# Reading a nanobody interface on Cryptosporidium acylphosphatase

The surface this nanobody covers is mainly one helical face of Cryptosporidium acylphosphatase, with exposed hydrophobic side chains flanked by polar and charged ones, plus neighbouring loops. Every structure and binding outcome here is computed, and none has been tested by experiment.

Target sequence: MLRCEFEVFGKVQGVSFRKYTFLKANELDIFGWCKNTSSGTVIGELEGDEDSVLKMIDFLKKEGSPGSVINKCVVSNSQTVTEHVFDSFRIKM

Starting nanobody: QVQLQESGGGLVQPGGSLRLSCAASGTILGTSYSGWYRQAPGKERELVASIFPDGSTIYAESVEGRFTISRDNVKNTLYLQMNSLKPEDTAMYYCRDGRHKSWGQGTQVTVSS

In silico complex, binder last:
């Protein structure tokens, strides 16, 4: 399994970006969370099968929600893990 | 523990309609995310429709205008009304609650002449 952190920059708040992120994560069996920041970005953590996490990162870099504009997605703190830390994918407030 | 049971699938001709149901126990559907996903043979599982606690809905582009997700909080049941069905809608359909982390057995929908 792979675990990593992300931050998405652009027009990503007020456009249902976290809801679409949540739905895509459930589609790919990704655990973790996402949250709006006071800086206008969306941050979170991803945990899952390596192929699924790579597909999730691609979604965050290229697609997002219909009303979103993605300027960049920064992925950090990638690590190979053997056990789940998360038990679901959550939208944090 | 949360339990979800899909039903209502079947064989239908193009242009026909089906209504899928998802009965829930161990949770109250209106207090978390609920949704429908589907997987066709040889394809990845994809979102079909979702409903959030605030009542907002999200649909896959391929089903918008044809499918309607709804929730009956009295019966604690999630529905998917599928109209104007196409052969491309043929798949195993799964419901999901925001508290569940595993997929159930699903209900098969087959749209064929």
């Amino acid at each position: 399994m792979l675990r990593c952190e992300f931050e998405v920059f652009g027009k990503v708040q007020g456009v249902s970006f976290r809801k679409y992120t949540f739905l895509k994560a459930n589609e790919l069996d990704i655990f973790g969370w996402c949250k709006n920041t006071s800086s206008g970005t969306v941050i979170g953590e991803l945990e899952g099968d390596e192929d699924s996490v790579l597909k999730m990162i691609d979604f965050l870099k290229k697609e997002g929600s219909p009303g979103s504009v993605i300027n960049k997605c920064v992925v950090s703190n990638s690590q190979t893990v053997t056990e789940h830390v998360f038990d679901s994918f959550r939208i944090k407030m | 523990q949360v339990q979800l049971q899909e039903s209502g699938g079947g064989l239908v001709q193009p242009g026909g309609s089906l209504r899928l149901s998802c009965a829930a126990s161990g949770t109250i559907l209106g207090t978390s995310y609920s949704g429908w996903y589907r997987q066709a043979p040889g394809k990845e599982r994809e979102l079909v429709a979702s409903i959030f606690p605030d009542g907002s809905t999200i649909y896959a582009e391929s089903v918008e205008g044809r499918f309607t997700i709804s929730r009956d909080n009295v019966k604690n049941t999630l529905y998917l009304q599928m109209n104007s069905l196409k052969p491309e809608d043929t798949a195993m359909y799964y419901c999901r609650d925001g508290r569940h982390k595993s997929w159930g057995q699903g209900t098969q929908v087959t749209v064929s002449s």

Numbering runs sequentially along each chain, without an antibody numbering scheme.

At the start, the binder's Tyr33, Leu47, Ser50, Phe52 and Ile58 surround the target's Leu23, some also reaching Lys19, Tyr20 or Phe22. Around them, the binder's Asp54 pairs with target Lys19, Glu44 with target Lys55, and Arg45 and Arg96 with target Asp29. Each mutation is made in the binder, and each mutant is compared with the best design so far.

## R96K

Is the R96K mutant a stronger binder?

Prediction: Yes, stronger.

In CDR3, Arg96 forms a salt bridge with the target's Asp29 and a hydrogen bond to the backbone of its Asn26. Lysine gives up both and only grazes Asn26, while the binder's Tyr37 gains a hydrogen bond to that residue. The slimmer side chain may let its neighbours settle better. R96K is carried forward.

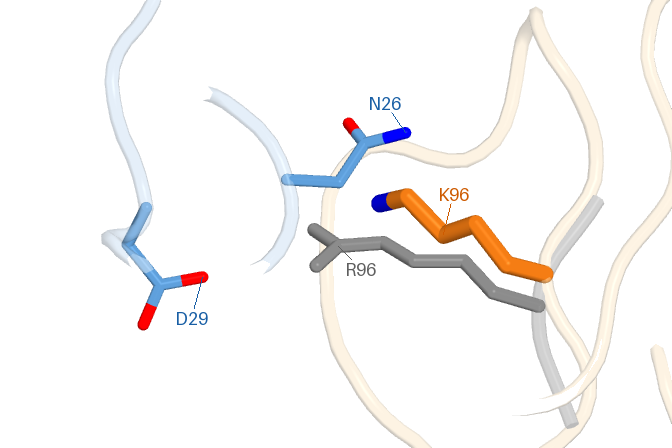
R96K beside target Asn26 and Asp29, with the old side chain in gray, the new one in orange and target residues in blue. In every panel, a dashed line is a polar contact in that particular model; a bond that most other predictions lack is treated as absent in the text.

## Y33D

True or false: Y33D would impair recognition of the target.

Prediction: True, and severely.

Tyr33, in CDR1, rests against the target's Phe22 and Leu23. With aspartate, the complex cannot be modelled reliably. A short, charged side chain is probably a poor cover for these hydrophobic residues.

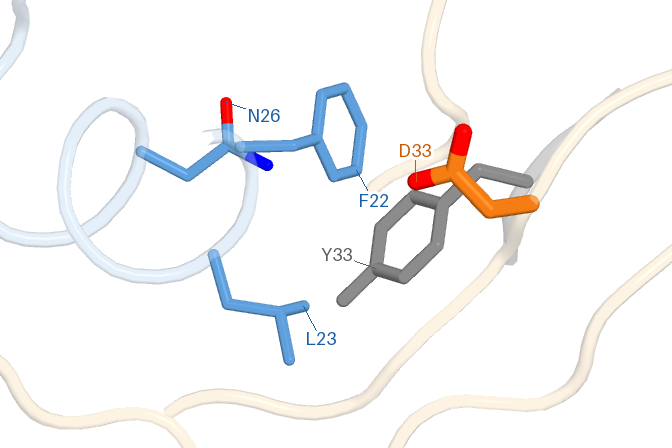
Y33D laid onto the earlier design's pose, near target Phe22, Leu23 and Asn26.

## I58L

Is I58L neutral as far as binding goes?

Prediction: No, it is highly detrimental.

Ile58, in CDR2, lies against the target's Lys19, Tyr20 and Leu23. Leucine is just as large and similarly hydrophobic, yet leaves the binder's placement uncertain. The position of the branch in the side chain may be what matters.

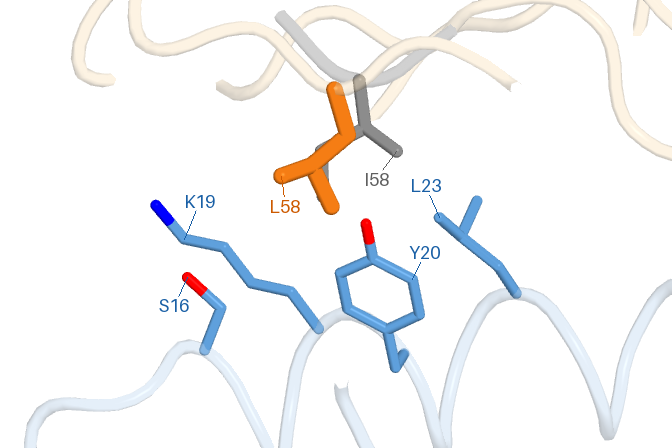
I58L with target Ser16, Lys19, Tyr20 and Leu23.

## I58Q

Does I58Q weaken or strengthen the association?

Prediction: It weakens it greatly.

Glutamine brings a polar amide to the same patch, and no dependable binding mode emerges. Taken with leucine, this suggests that the site needs isoleucine's shape as well as its hydrophobicity.

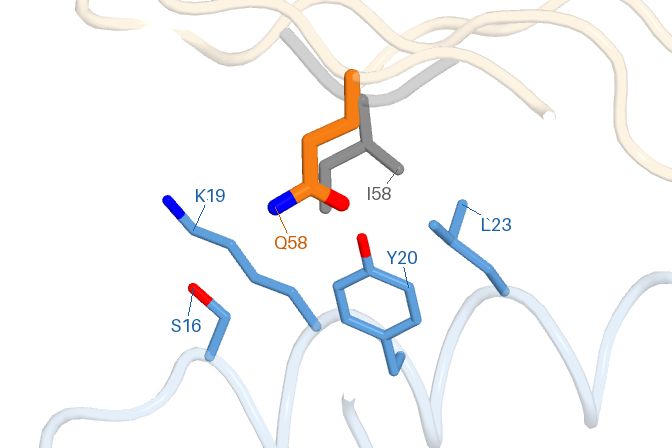
I58Q overlaid on the earlier pose, with target Ser16, Lys19, Tyr20 and Leu23.

## S56R

Is S56R likely to harm binding?

Prediction: Yes, badly.

Ser56, in CDR2, hydrogen-bonds to the target's Lys19. Arginine would put a long, positive side chain beside that lysine, so repulsion or crowding could explain why the mutant finds no convincing fit.

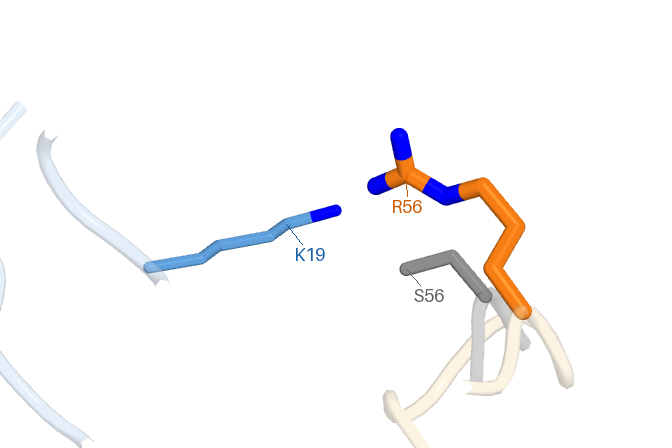
S56R superimposed on the earlier pose, beside target Lys19.

## Y33H

Should we prioritize Y33H when choosing binders to make?

Prediction: No, binding falls sharply.

Histidine keeps an aromatic ring at position 33, but the modelled complex is unreliable. Its smaller, more polar ring probably cannot replace tyrosine against the target's Phe22 and Leu23.

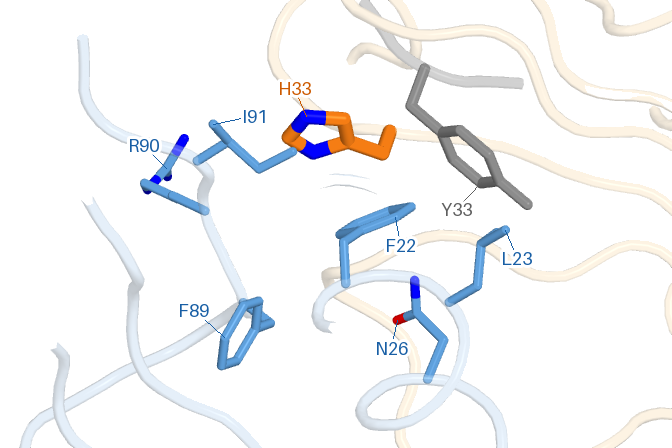
Y33H among target Phe22, Leu23, Asn26, Phe89, Arg90 and Ile91.

## F52Y

Does F52Y give a stronger binder?

Prediction: No, a far weaker one.

Phe52, in CDR2, touches the target's Lys19, Phe22 and Leu23. Tyrosine adds only a hydroxyl, yet the docking becomes uncertain. That group may lack room or a hydrogen-bonding partner here.

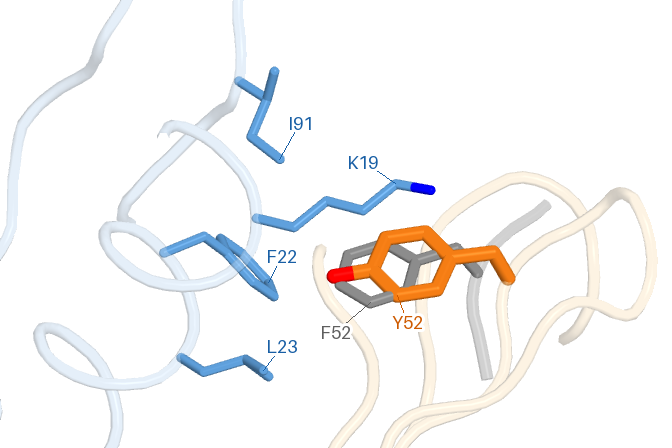
F52Y laid onto the earlier pose, with target Lys19, Phe22, Leu23 and Ile91.

## Y33M

Suppose we claim that Y33M impairs recognition. Is that true?

Prediction: True, recognition suffers greatly.

Methionine is hydrophobic, so it might seem suited to the target's Phe22 and Leu23, but it yields no trustworthy complex. A flexible chain apparently cannot stand in for tyrosine's broad, rigid ring.

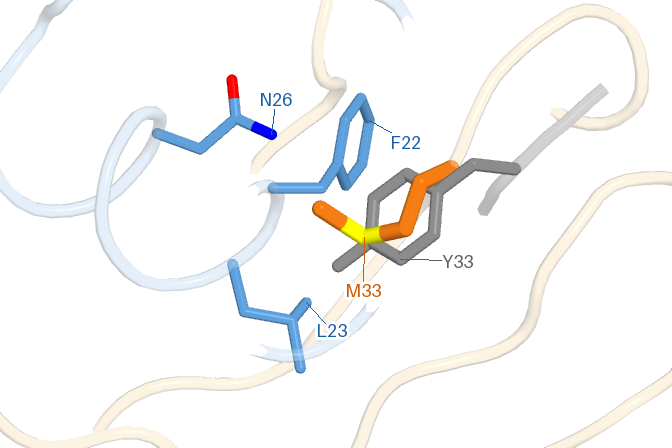
Y33M near target Phe22, Leu23 and Asn26.

## G98Y

Is G98Y a neutral change?

Prediction: No, it is very damaging to binding.

Gly98, in CDR3, just brushes the target's Ser88. With tyrosine, the binder cannot be placed with confidence. The ring may be too bulky, or the loop may need the backbone freedom of glycine.

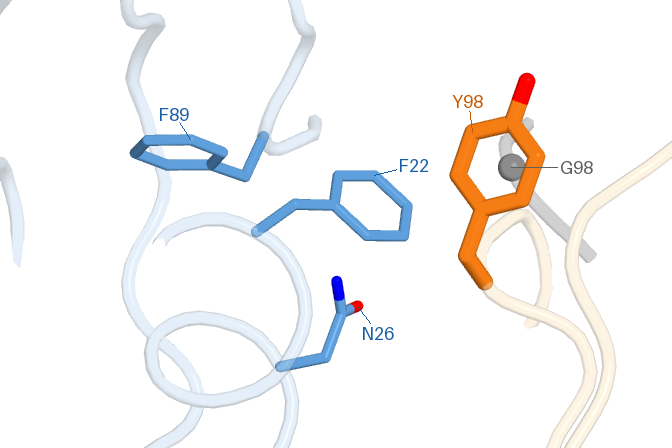
G98Y with target Phe22, Asn26 and Phe89.

## Y33T

Does Y33T loosen or tighten the association?

Prediction: It loosens it considerably.

Threonine retains a hydroxyl but probably falls short of the target's Phe22 and Leu23, and no clear binding mode results. Like the other replacements, it points to the large ring as Tyr33's useful feature.

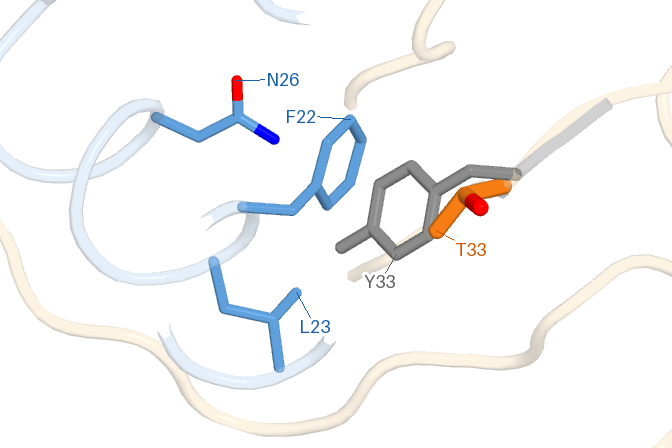
Y33T near target Phe22, Leu23 and Asn26.

## K101E

Is K101E likely to be harmful?

Prediction: Yes, very harmful to binding.

Lys101, in CDR3, lies against the target's Asp87 and forms a salt bridge with it. Glutamate leaves the complex poorly defined, plausibly because two negative charges would now face each other.

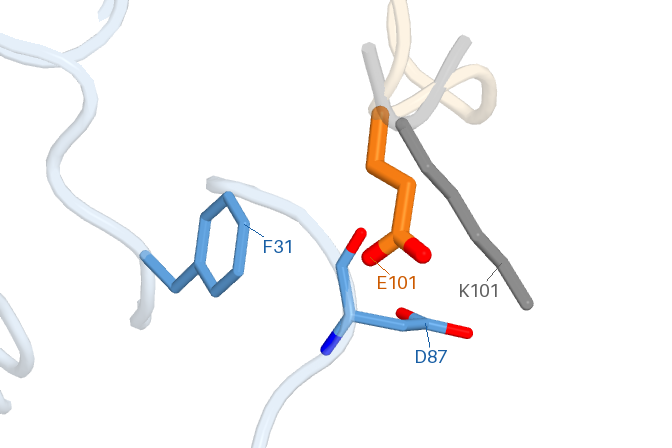
K101E beside target Phe31 and Asp87.

## K101S

Does K101S deserve priority among binders to make?

Prediction: Yes, binding rises.

Serine also forfeits the salt bridge to Asp87, but it nestles against the target's Phe31. Elsewhere, the binder's Ser50 loses touch with target Leu23. A small, uncharged residue seems to suit this spot, and glutamate's cost probably came from more than the missing bridge. K101S joins R96K in the best design so far.

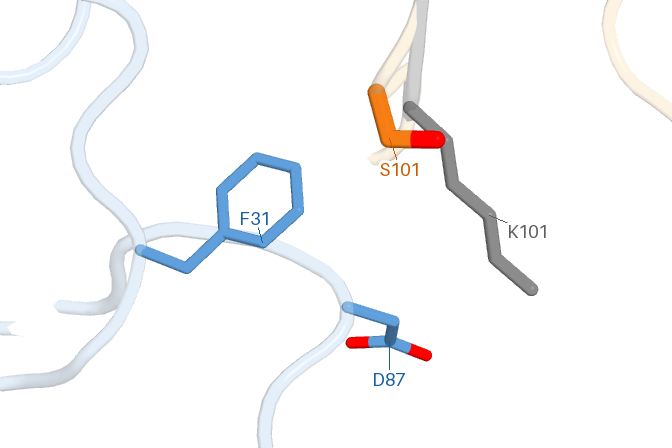
K101S beside target Phe31 and Asp87.

## S34N

Is the S34N mutant a stronger binder?

Prediction: No, it is much weaker.

Ser34, in CDR1, makes no lasting contact with the target, yet asparagine leaves the whole arrangement in doubt. Contacts do not explain this, though a larger side chain could disturb the neighbouring Tyr33.

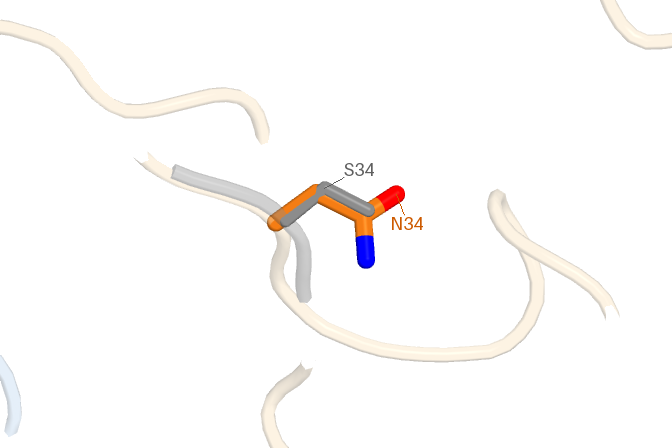
S34N, with no target residue close enough to be drawn.

## S32D

True or false: S32D would impair recognition.

Prediction: False, recognition improves.

Neither serine nor aspartate at this CDR1 position touches the target consistently, so contacts offer no explanation. An effect on loop shape or overall charge is possible. S32D is carried forward with R96K/K101S.

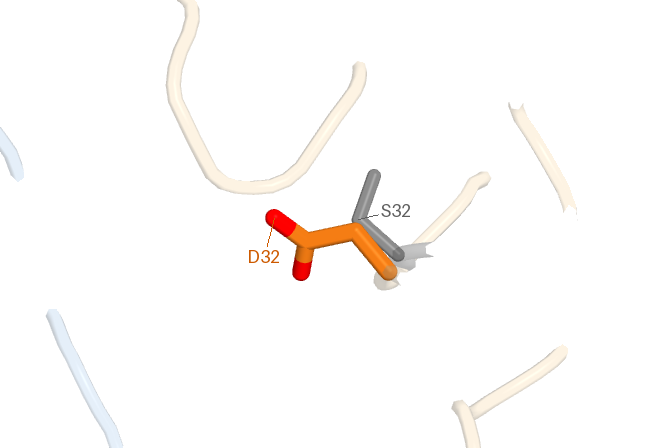
S32D, with no target residue within drawing range.

## S101R

Is S101R neutral for binding?

Prediction: No, it is strongly detrimental.

Ser101 touches the target's Phe31. Arginine keeps that contact, reaches target His84 and Asp87, and hydrogen-bonds to His84, so the contacts alone do not account for the loss. Since serine also outperforms lysine, long charged side chains may be costly to accommodate here.

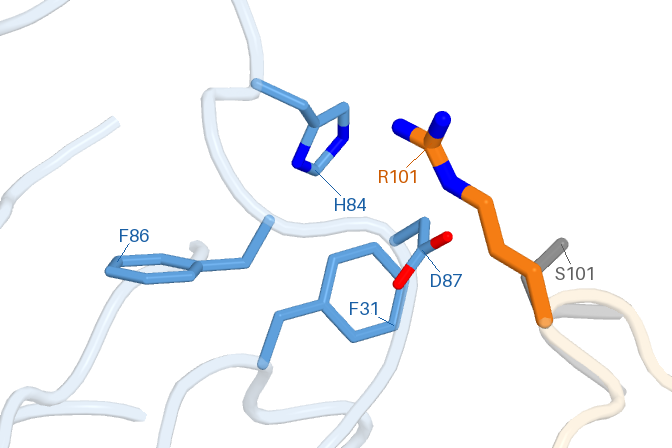
S101R with target Phe31, His84, Phe86 and Asp87.

## I28P

Does I28P weaken or strengthen the association?

Prediction: It weakens it.

Position 28, in CDR1, has no persistent target contact as either isoleucine or proline. The effect is presumably indirect, perhaps because proline restricts the backbone of the loop that carries Tyr33.

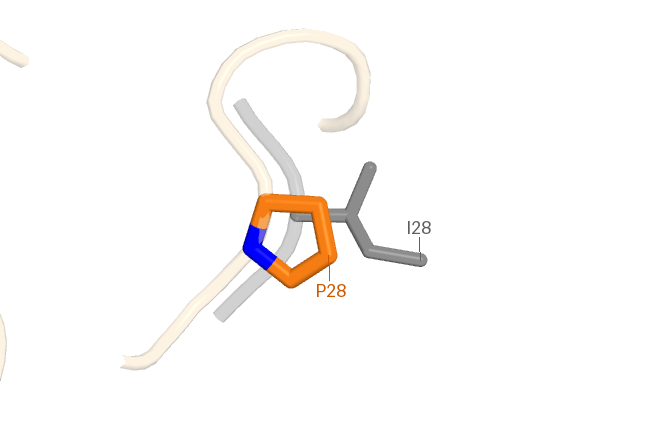
I28P, with no target residue near enough to show.

## Y33M on S32D/R96K/K101S

Is Y33M likely to harm binding in this newer background?

Prediction: Yes, severely.

This time the mutant can be placed, and methionine touches the target's Phe22 and Leu23 as tyrosine does. However, the binder's Phe52 loses its contact with Phe22. Tyr33 may therefore both cover the helix and support the neighbouring ring.

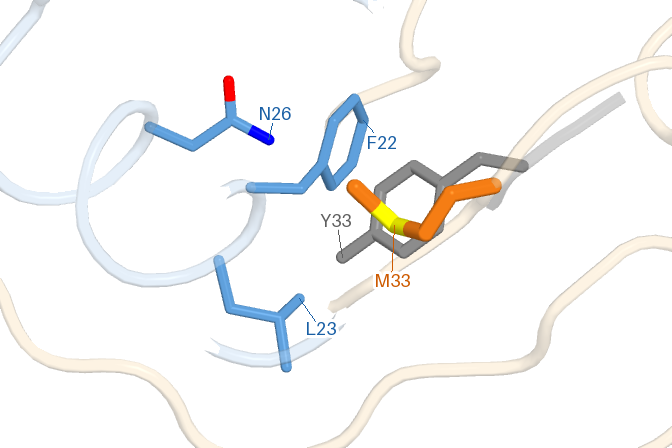
Y33M in the newer background, near target Phe22, Leu23 and Asn26.

## K96L

Should we prioritize K96L?

Prediction: No, binding falls.

Lys96 by now rests against the target's Asn26, and leucine does the same. The binder's Arg45 even gains a hydrogen bond to the backbone of target Glu27, so the contacts leave the decline unexplained. Lysine may be a compromise near the acidic target Asp29: positive, unlike leucine, and less bulky than arginine.

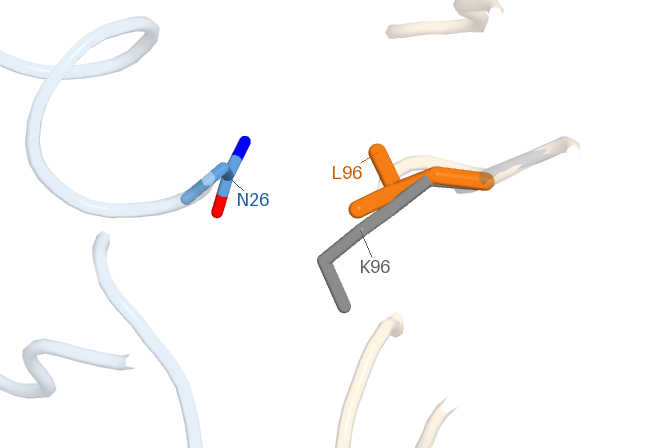
K96L beside target Asn26.

## S56T

Is the S56T mutant a stronger binder?

Prediction: Yes, stronger.

Ser56 hydrogen-bonds to the target's Lys19, whereas threonine lies snugly against it. The added methyl group may suit lysine's hydrocarbon stem without bringing arginine's length or charge. S56T is kept.

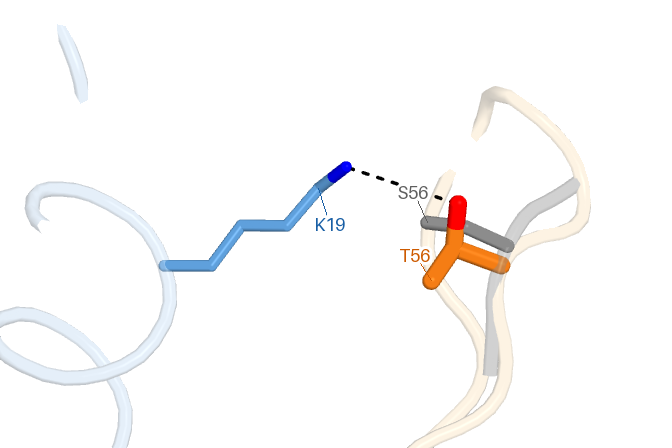
S56T beside target Lys19.

## The final design

The best design overall is S32D/S56T/R96K/K101S. It is predicted to bind far better than the starting nanobody, and its interface is modelled with confidence.

Final sequence: QVQLQESGGGLVQPGGSLRLSCAASGTILGTDYSGWYRQAPGKERELVASIFPDGTTIYAESVEGRFTISRDNVKNTLYLQMNSLKPEDTAMYYCKDGRHSSWGQGTQVTVSS

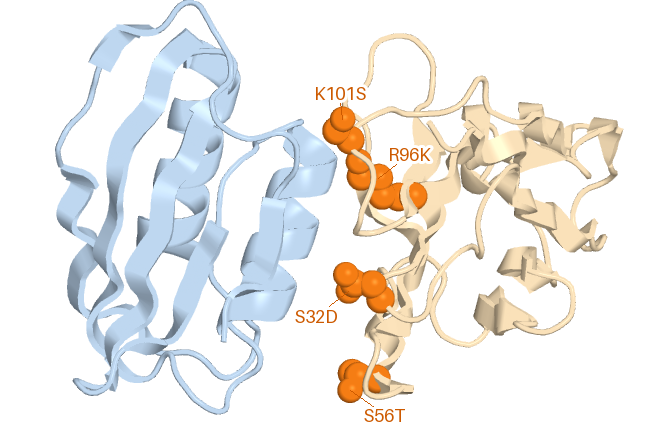
The whole final complex, with the target in pale blue, the binder in pale orange and the side chains that differ from the start as orange spheres.

## What does this target want from a binder?

The predictions favor a closely fitted hydrophobic cover over the target's Lys19, Tyr20, Phe22 and Leu23. In the binder, that means tyrosine at 33, phenylalanine at 52 and isoleucine at 58, where even conservative substitutions are costly. Framework Leu47 also covers Leu23.

The final model keeps a polar rim. The binder's Asp54, Glu44 and Arg45 form salt bridges with the target's Lys19, Lys55 and Asp29, respectively, while Tyr37 hydrogen-bonds to target Asn26 and Trp103 to target Asp29. These positions were not varied, so their individual worth is untested.

At the edges, the predictions favor threonine at 56, lysine at 96 and a small serine at 101, which in the final model touches target Phe31 and hydrogen-bonds to the backbone of target Asp87. Aspartate at 32 helps without a steady contact.

They argue against arginine at 56, long charged residues at 101, leucine at 96, enlarging Gly98 or Ser34, and proline at 28. On this surface, fit appears to be a better guide to predicted binding than the number of salt bridges and hydrogen bonds.